Shaping an antibody against a citrate lyase acyl carrier protein

Our target is the citrate lyase acyl carrier protein from Spirochaetota, possibly just one domain of it: MEFIKSEAGSLESSDCLVSVEPSENFILEIVSTVDKQFHELIINDIKSTIEKFKNQHGISELPLKVKIEDRGALSFALKARVMTALSRSIKR

Our starting binder is an antibody Fv, numbered sequentially along each chain: VH: QVQLQESGPGLVAPSQSLSITCTVSGFSLSRASVNWVRQPPGKGLEWLGMIRPNGGTSYNSALKSRLSISKDNSKSQVFLKMNSLHTDDTARYYCARKNDWPMDYWGQGTTVTVSS VL: DIVLTQSPASLSASVGETVTITCRASGNIYSNLAWYQQKQGKSPQLLVYYAVLRADGVPSRFSGSGSGTQYSLKINSLQPDDFGSYYCQHNTDRPTFGGGTKLEIK

Here is the predicted structure of the unmutated complex.
Amino acid sequence: MEFIKSEAGSLESSDCLVSVEPSENFILEIVSTVDKQFHELIINDIKSTIEKFKNQHGISELPLKVKIEDRGALSFALKARVMTALSRSIKR
Amino acid sequence: QVQLQESGPGLVAPSQSLSITCTVSGFSLSRASVNWVRQPPGKGLEWLGMIRPNGGTSYNSALKSRLSISKDNSKSQVFLKMNSLHTDDTARYYCARKNDWPMDYWGQGTTVTVSS
Amino acid sequence: DIVLTQSPASLSASVGETVTITCRASGNIYSNLAWYQQKQGKSPQLLVYYAVLRADGVPSRFSGSGSGTQYSLKINSLQPDDFGSYYCQHNTDRPTFGGGTKLEIK
């Protein structure tokens, strides 16, 4: 399975920008503007979405760099942006 | 049930080569990376290198010219080789699993002493 | 290359106290920070990853925090088994470790 550079979302308030590019190693970079008490929830949402994508495509180690720049996205939007960016990264 | 176990020579003379074997169980080397980390007596942890599921390798830049990591997926073994040993290479050597996430399982480590 | 600087290098504390160990990165590591505990004579064990997530089986009295270049590990209500060394590590393509913090019984 081959991958290409992709993104989903925006840097607007209450949204997040997810950027994906091919990489030799899996790299996950996260920055969020929300209160630190919500960081564990956000990071768990991101992790669970990535693992869901890997399971759906039979991938054991993801050859991608994933960057999430969160501006306060709701949980469902965050998950949707991550899944959309990952799905867009699959070369057709 | 995930386990890693290092096996090494114990004592090695300076200028010789070090070979350490990491035997893994409870996971497949085709699905996870294995990292090598060493710790000199009384000192901190130093990352040495890794081998990916696809066989690609990365090394600590200061040690790259002396290191080689390989594996045999069918035997569940990862091999570390280090050439041109110095007494400063005396350390406990660990292997550790990484599966997209941090190093979650470590071996017990094996002590290698470089001494004449 | 990202350099991790841990502080303090060592500290003494009593059972029941709360301690904080810090890890500063030379550049933004975007929450790519793990904490390991190494009890004397043992191999390292993962405590925290991505700055804030506790590994399975790690007691809630361990908590990680931080973002950008500044990260901390807090240990509430120290237990006898908590004495040992603590290492931060960034989880990029070439992981590096902090210099460690030795936590000693007072």
């Amino acid at each position: 399975m081959e991958f290409i550079k992709s993104e989903a979302g925006s840097l607007e308030s209450s949204d997040c920008l997810v950027s994906v590019e091919p990489s030799e190693n899996f790299i996950l970079e996260i920055v969020s503007t929300v209160d630190k008490q919500f960081h564990e929830l956000i990071i768990n949402d991101i992790k669970s979405t990535i693992e869901k994508f890997k399971n759906q495509h039979g991938i054991s180690e993801l050859p991608l760099k994933v960057k999430i720049e969160d501006r306060g996205a709701l949980s469902f939007a965050l998950k949707a942006r991550v899944m959309t960016a990952l799905s867009r990264s699959i070369k057709r | 049930q995930v386990q890693l176990q290092e096996s090494g020579p114990g004592l090695v003379a300076p200028s010789q080569s070090l070979s350490i074997t990491c035997t893994v169980s409870g996971f497949s080397l085709s699905r996870a990376s294995v990292n090598w980390v060493r710790q000199p007596p009384g000192k901190g942890l130093e990352w040495l290198g890794m081998i990916r599921p696809n066989g690609g390798t990365s090394y600590n830049s200061a040690l790259k010219s002396r290191l080689s990591i390989s594996k045999d997926n069918s035997k569940s073994q990862v091999f570390l080789k280090m050439n041109s040993l110095h007494t400063d290479d005396t350390a406990r050597y660990y292997c550790a699993r990484k599966n997209d996430w941090p190093m979650d399982y470590w071996g017990q480590g094996t002590t290698v002493t470089v001494s004449s | 290359d990202i350099v991790l600087t841990q502080s303090p290098a060592s500290l003494s504390a009593s059972v029941g106290e709360t301690v904080t160990i810090t890890c500063r990165a030379s550049g933004n590591i975007y929450s790519n920070l793990a904490w390991y505990q190494q009890k004397q004579g043992k191999s390292p064990q993962l405590l925290v990853y991505y700055a804030v997530l506790r590994a399975d089986g790690v007691p809630s009295r361990f908590s990680g925090s931080g973002s950008g270049t500044q990260y901390s590990l807090k240990i509430n209500s120290l237990q006898p088994d908590d004495f040992g060394s603590y290492y931060c590590q960034h989880n990029t393509d070439r992981p590096t470790f902090g210099g460690g913090t030795k936590l000693e019984i007072k």

The site takes in a target strand from I27 to V31, a helix face from E40 to K54, and loops at E24 to F26 and G58 to L62. The heavy chain meets both loops and the end of the helix, while the light chain lies mainly along the strand and helix. Every structure and binding outcome here comes from computation, with nothing measured.

We begin with light-chain T to G at position 92, in CDR-L3, where the threonine has no steady target contact. The predicted verdict is a gain, and this becomes the running best. Glycine only grazes target I27, but heavy-chain D100 no longer sits close to the like-charged target E51, although light-chain N32 loses a hydrogen bond. A more flexible loop may let the interface settle.

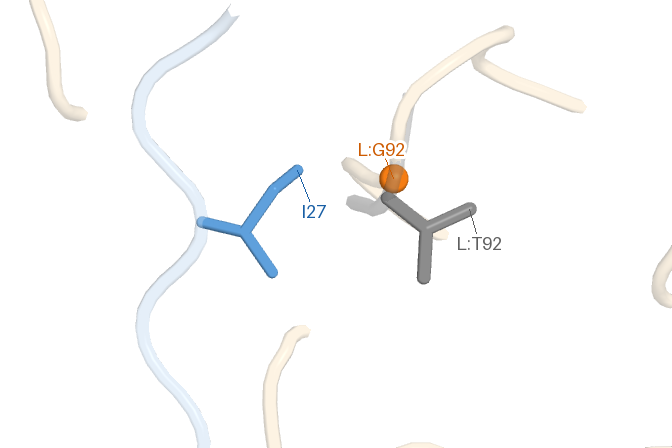
Light-chain T to G at position 92 beside target I27, with the old side chain gray, the new one orange and the target blue. Each close-up shows one of several predicted models, with close polar atoms joined by dashes; the description keeps to bonds found in a majority of the models.

The next step combines heavy-chain S to T at position 58 with light-chain Y to I at 30, Y to R at 49 and Y to P at 50. The serine brushes target E24 and N25. Y30 lies on target E29, I30 and K67, Y49 on K47, and Y50 on L28 and I43. These mutations are expected to lower affinity sharply. No reliable pose emerges, perhaps because so much aromatic packing disappears at once.

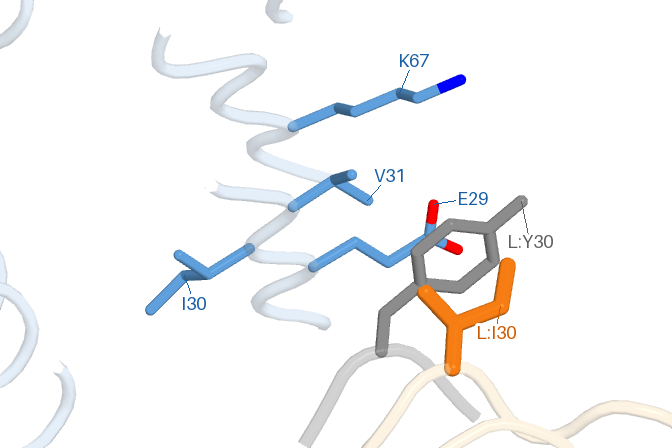
Light-chain Y to I at position 30, with target E29, I30, V31 and K67.

Now take heavy-chain M to I at position 103, a CDR-H3 residue without steady target contact. Given this mutation, the binder is predicted to bind no differently. Isoleucine also stays clear of the target, which probably explains the tolerance, and we keep methionine.

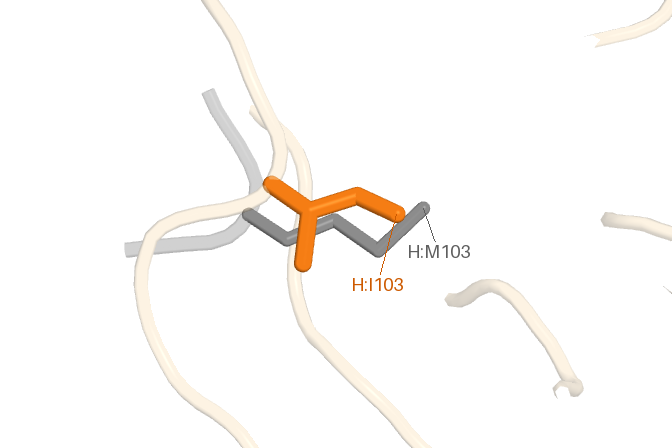
Heavy-chain M to I at position 103, with no target residue near enough to draw.

Next come heavy-chain S to V at position 33 and D to G at 100, with light-chain L to E at 53 and D to F at 93. S33 hydrogen-bonds to target E61, and D100 to the L62 backbone while pairing with K54. L53 rests on target I43, and D93 makes a backbone hydrogen bond with N25. Predicted binding afterwards is far weaker, again without a trustworthy pose. Stripping polar anchors and putting charge against a hydrophobic residue could both contribute.

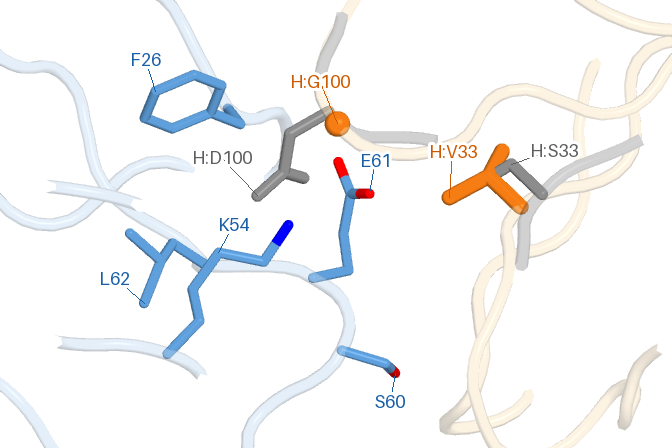
Heavy-chain D to G at position 100 and S to V at 33, with target F26, K54, S60, E61 and L62.

In the heavy chain we try R to T at position 31, A to Y at 32, M to Y at 50 and P to K at 53. R31 lies on target S60, A32 has no steady contact, M50 skims N25 and P53 sits against E61. The set compromises modelled affinity. T31 keeps a backbone hydrogen bond to S60 but loses the packing, Y32 grazes E61, Y50 hydrogen-bonds to N25, and K53 still meets E61. These contacts do not clearly explain the loss.

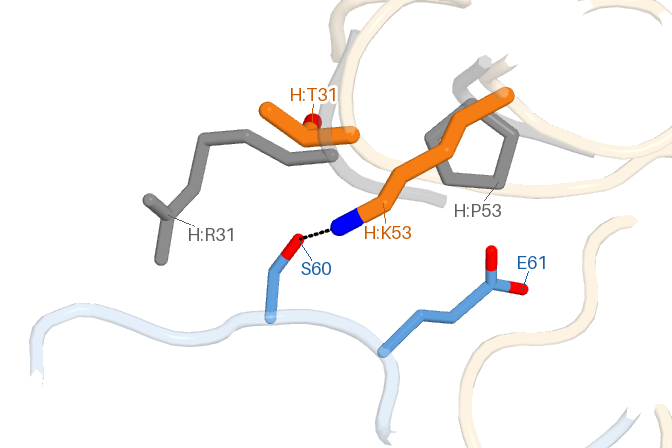
Heavy-chain R to T at position 31 and P to K at 53, with target S60 and E61.

We then make heavy-chain A to S at position 32 and P to G at 102, with light-chain N to H at 91 and D to S at 93. The first two lack steady contacts, N91 brushes target I27, and D93 has its backbone bond with N25. Predicted binding is improved, and all four enter the running best. The new residues touch lightly at most. Light-chain N32 regains its hydrogen bond to the target L28 backbone, while light-chain Y30 loses its bond with I30. Loop shape may be responsible, but no mutation can be singled out.

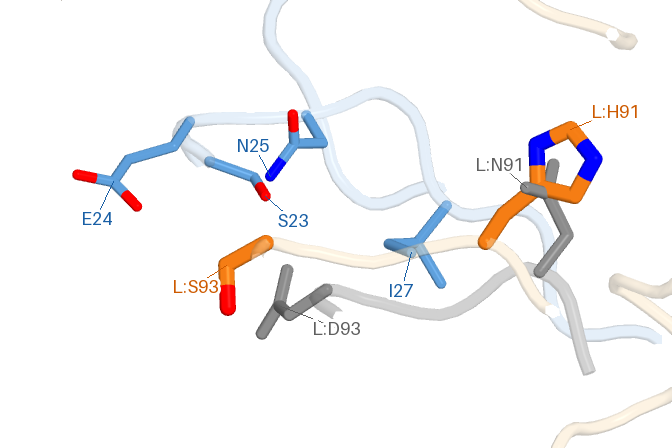
Light-chain D to S at position 93 and N to H at 91, with target S23, E24, N25 and I27.

Consider heavy-chain R to Y at position 52 and W to I at 101, with light-chain Y to F at 30 and Y to G at 49. R52 hydrogen-bonds to target E24 and N25. W101 covers F26, L28 and K47 and hydrogen-bonds to E51, while Y30 lies on E29 and Y49 on K47. The computed verdict is a large loss. F30 touches more of the strand, but Y52 merely packs, I101 keeps only K47, and G49 loses contact. Emptying the space between target strand and helix is a plausible cause.

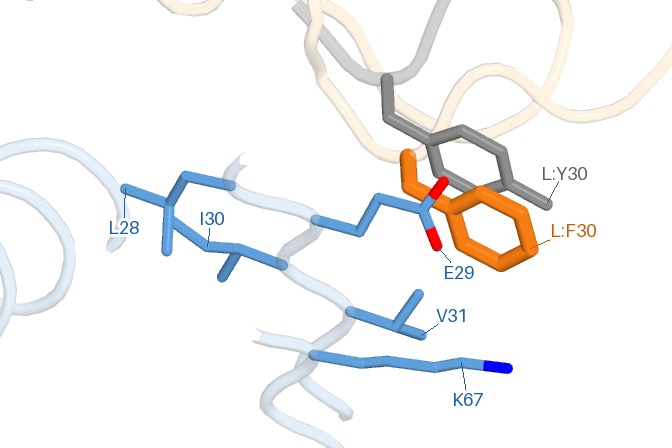
Light-chain Y to F at position 30, with target L28, E29, I30, V31 and K67.

Heavy-chain R to G at position 31 removes a CDR-H1 side chain that now only skims target G58, S60 and E61. This is expected to leave affinity intact. Glycine still brushes S60 and E61, suggesting that the arginine contributes little here. The running best stands.

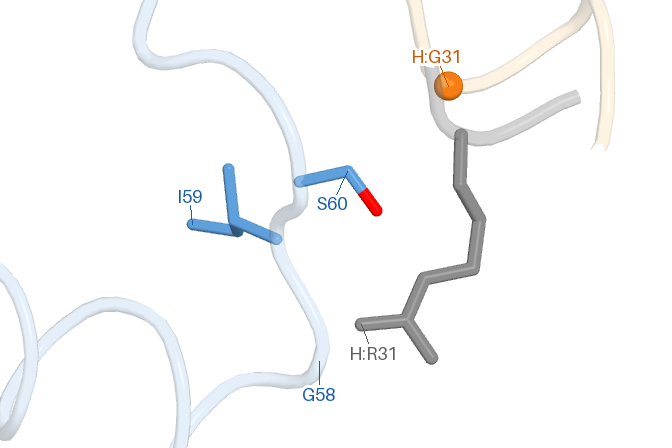
Heavy-chain R to G at position 31, with target G58, I59 and S60.

Another step joins heavy-chain S to A at position 32, W to F at 101 and M to L at 103 with light-chain G to T at 92. W101 spans target F26, L28, K47 and E51. S32 grazes S60 and E61, G92 grazes N25 and I27, and M103 stands clear. With these, the binder is predicted to bind worse. F101 keeps the packing but lacks the ring NH that bonds to E51, and the others change little in contact. That missing bond may matter, as may undoing our earlier gain at 92.

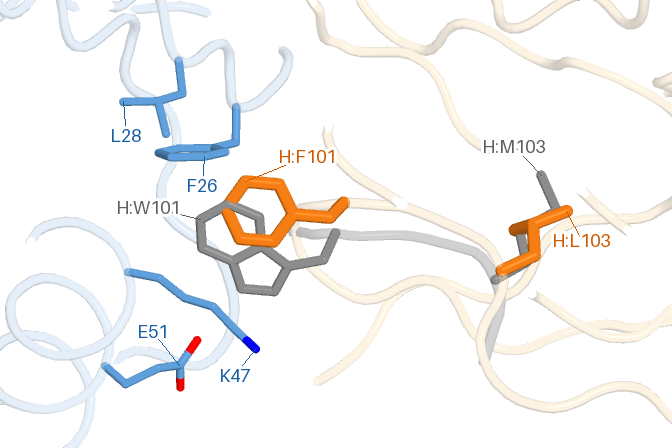
Heavy-chain W to F at position 101 and M to L at 103, with target F26, L28, K47 and E51.

Now we make light-chain S to D at position 93, where serine lightly touches target E24 and N25. Modelled binding is about the same, so serine stays. Aspartate hydrogen-bonds to N25 but brings negative charge near E24, and the effects may cancel. This suggests that the earlier four-mutation gain came mainly from the other positions.

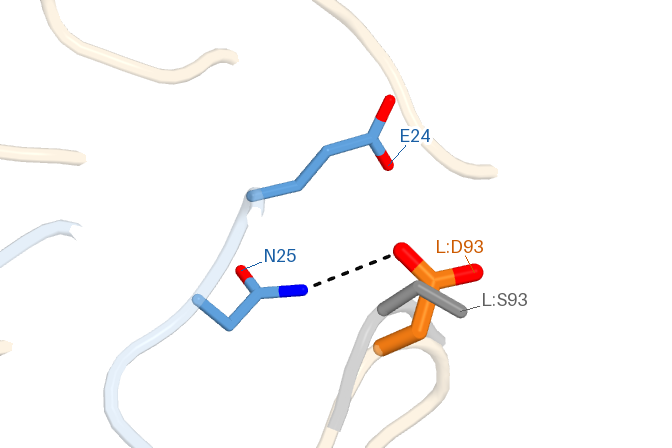
Light-chain S to D at position 93, with target E24 and N25.

We turn to heavy-chain S to N at position 32, S to Y at 33 and K to T at 98, plus light-chain G to R at 92. S33 hydrogen-bonds to target E61, which S32 and K98 barely reach, and G92 skims N25 and I27. The combination severely compromises predicted affinity. N32 bonds to target S60, and R92 pairs with E29, though near the like-charged K65. Y33 merely packs on E61, and heavy-chain R52 lets go of N25. Bulk at 33 or 92 may disturb these polar anchors.

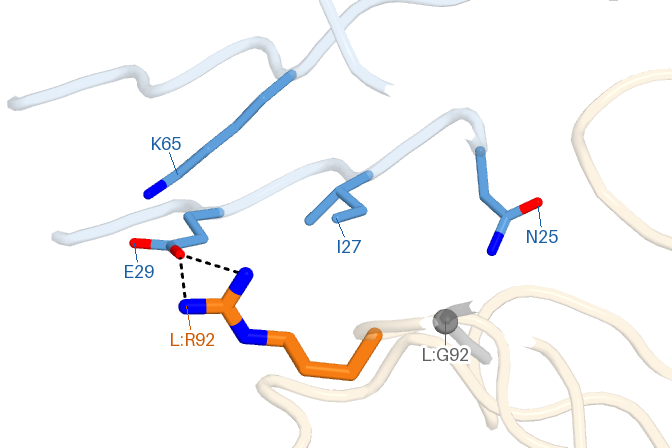
Light-chain G to R at position 92, with target N25, I27, E29 and K65.

Light-chain Y to L at position 49 changes a framework residue lying against target K47. Computed binding is preserved. Leucine packs there too, so a hydrophobic surface for the lysine's carbon chain seems enough. We retain tyrosine.

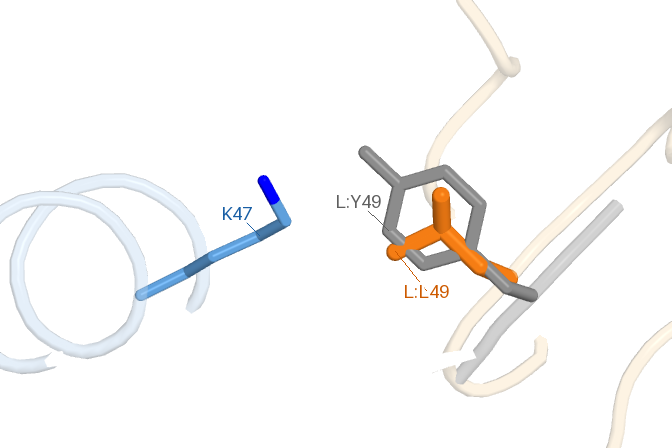
Light-chain Y to L at position 49, with target K47.

Next is light-chain P to F at position 95, a CDR-L3 proline with no steady target contact. The predicted verdict is a gain, giving a new running best. The ring packs on target N25. Elsewhere, heavy-chain R31 engages G58 and S60, and heavy-chain K98 forms a salt bridge with E61. Phenylalanine probably fills unused space and steadies the pose.

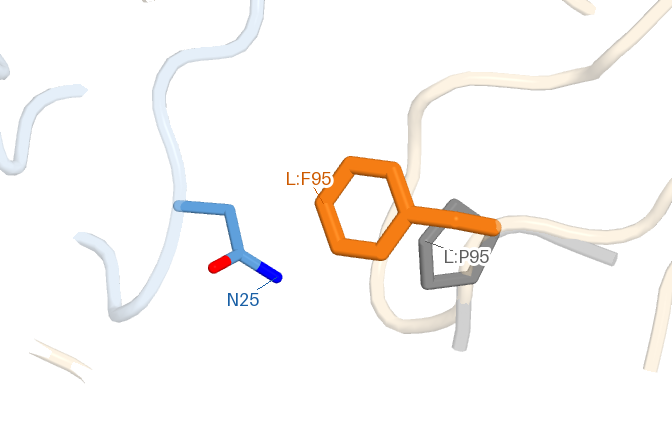
Light-chain P to F at position 95, with target N25.

We follow with heavy-chain S to V at position 32 and R to K at 52, and light-chain Y to R at 30 and F to L at 95. S32 brushes target S60 and E61, R52 holds E24 and N25, Y30 lies on E29, and F95 on N25. These are expected to lower affinity. V32 changes little, K52 pairs with E24 but drops N25, L95 loses contact, and R30 approaches the positive target K65. Releasing N25 is a reasonable suspect.

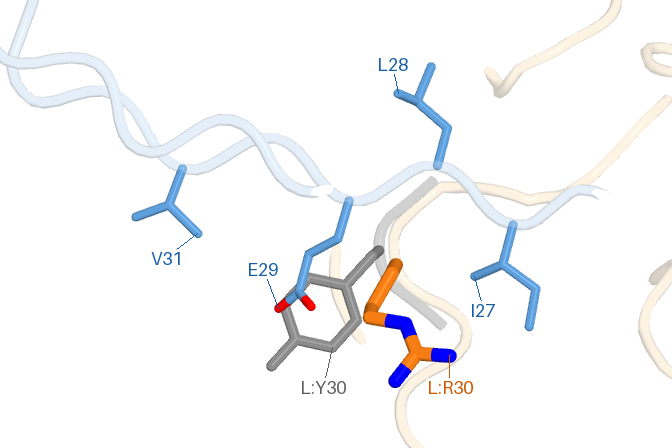
Light-chain Y to R at position 30, with target I27, L28, E29 and V31.

Back in the heavy chain, take R to Q at position 31, S to K at 33, M to N at 50 and P to Y at 53. R31 engages target G58 and S60, S33 and P53 hold E61, and M50 grazes N25. So changed, the binder is expected to bind worse. Q31 keeps the hydrogen bonds and N50 still grazes N25. K33 pairs with E61 and reaches E24 and N25, but R52 loses N25 and Y53 leaves E61. The long lysine may displace an existing partner.

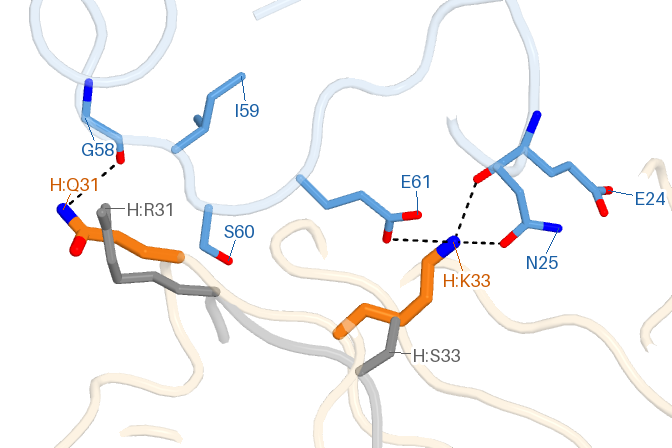
Heavy-chain R to Q at position 31 and S to K at 33, with target E24, N25, G58, I59, S60 and E61.

The best design overall comes from the step that introduces light-chain F95, and it is predicted to bind far better than the start, with a confidently modelled interface: VH: QVQLQESGPGLVAPSQSLSITCTVSGFSLSRSSVNWVRQPPGKGLEWLGMIRPNGGTSYNSALKSRLSISKDNSKSQVFLKMNSLHTDDTARYYCARKNDWGMDYWGQGTTVTVSS VL: DIVLTQSPASLSASVGETVTITCRASGNIYSNLAWYQQKQGKSPQLLVYYAVLRADGVPSRFSGSGSGTQYSLKINSLQPDDFGSYYCQHHGSRFTFGGGTKLEIK

It carries heavy-chain S32 and G102, and light-chain H91, G92, S93 and F95.

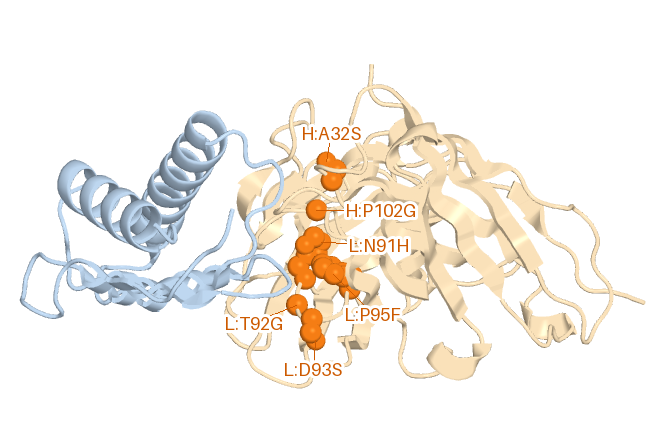
The final complex, with the target pale blue, the binder pale orange and the changed side chains as orange spheres.

So what does this target want? The predictions most directly favor glycine at light-chain 92 and an aromatic ring at light-chain 95 against target N25. On evidence from grouped mutations, they also favor a heavy chain with tryptophan at 101 between strand and helix, aspartate at 100 facing K54, a small hydrogen-bonding serine at 33 for E61, and arginine at 52 for E24 and N25. Light-chain 30, 49, 50 and 53 appear to suit aromatic or hydrophobic side chains, with leucine sufficient at 49. Heavy-chain 31 and 103 and light-chain 93 tolerate the single changes tried. The predictions argue against stripping that packing, crowding heavy-chain 33 or light-chain 92, and trading established hydrogen bonds for new salt bridges.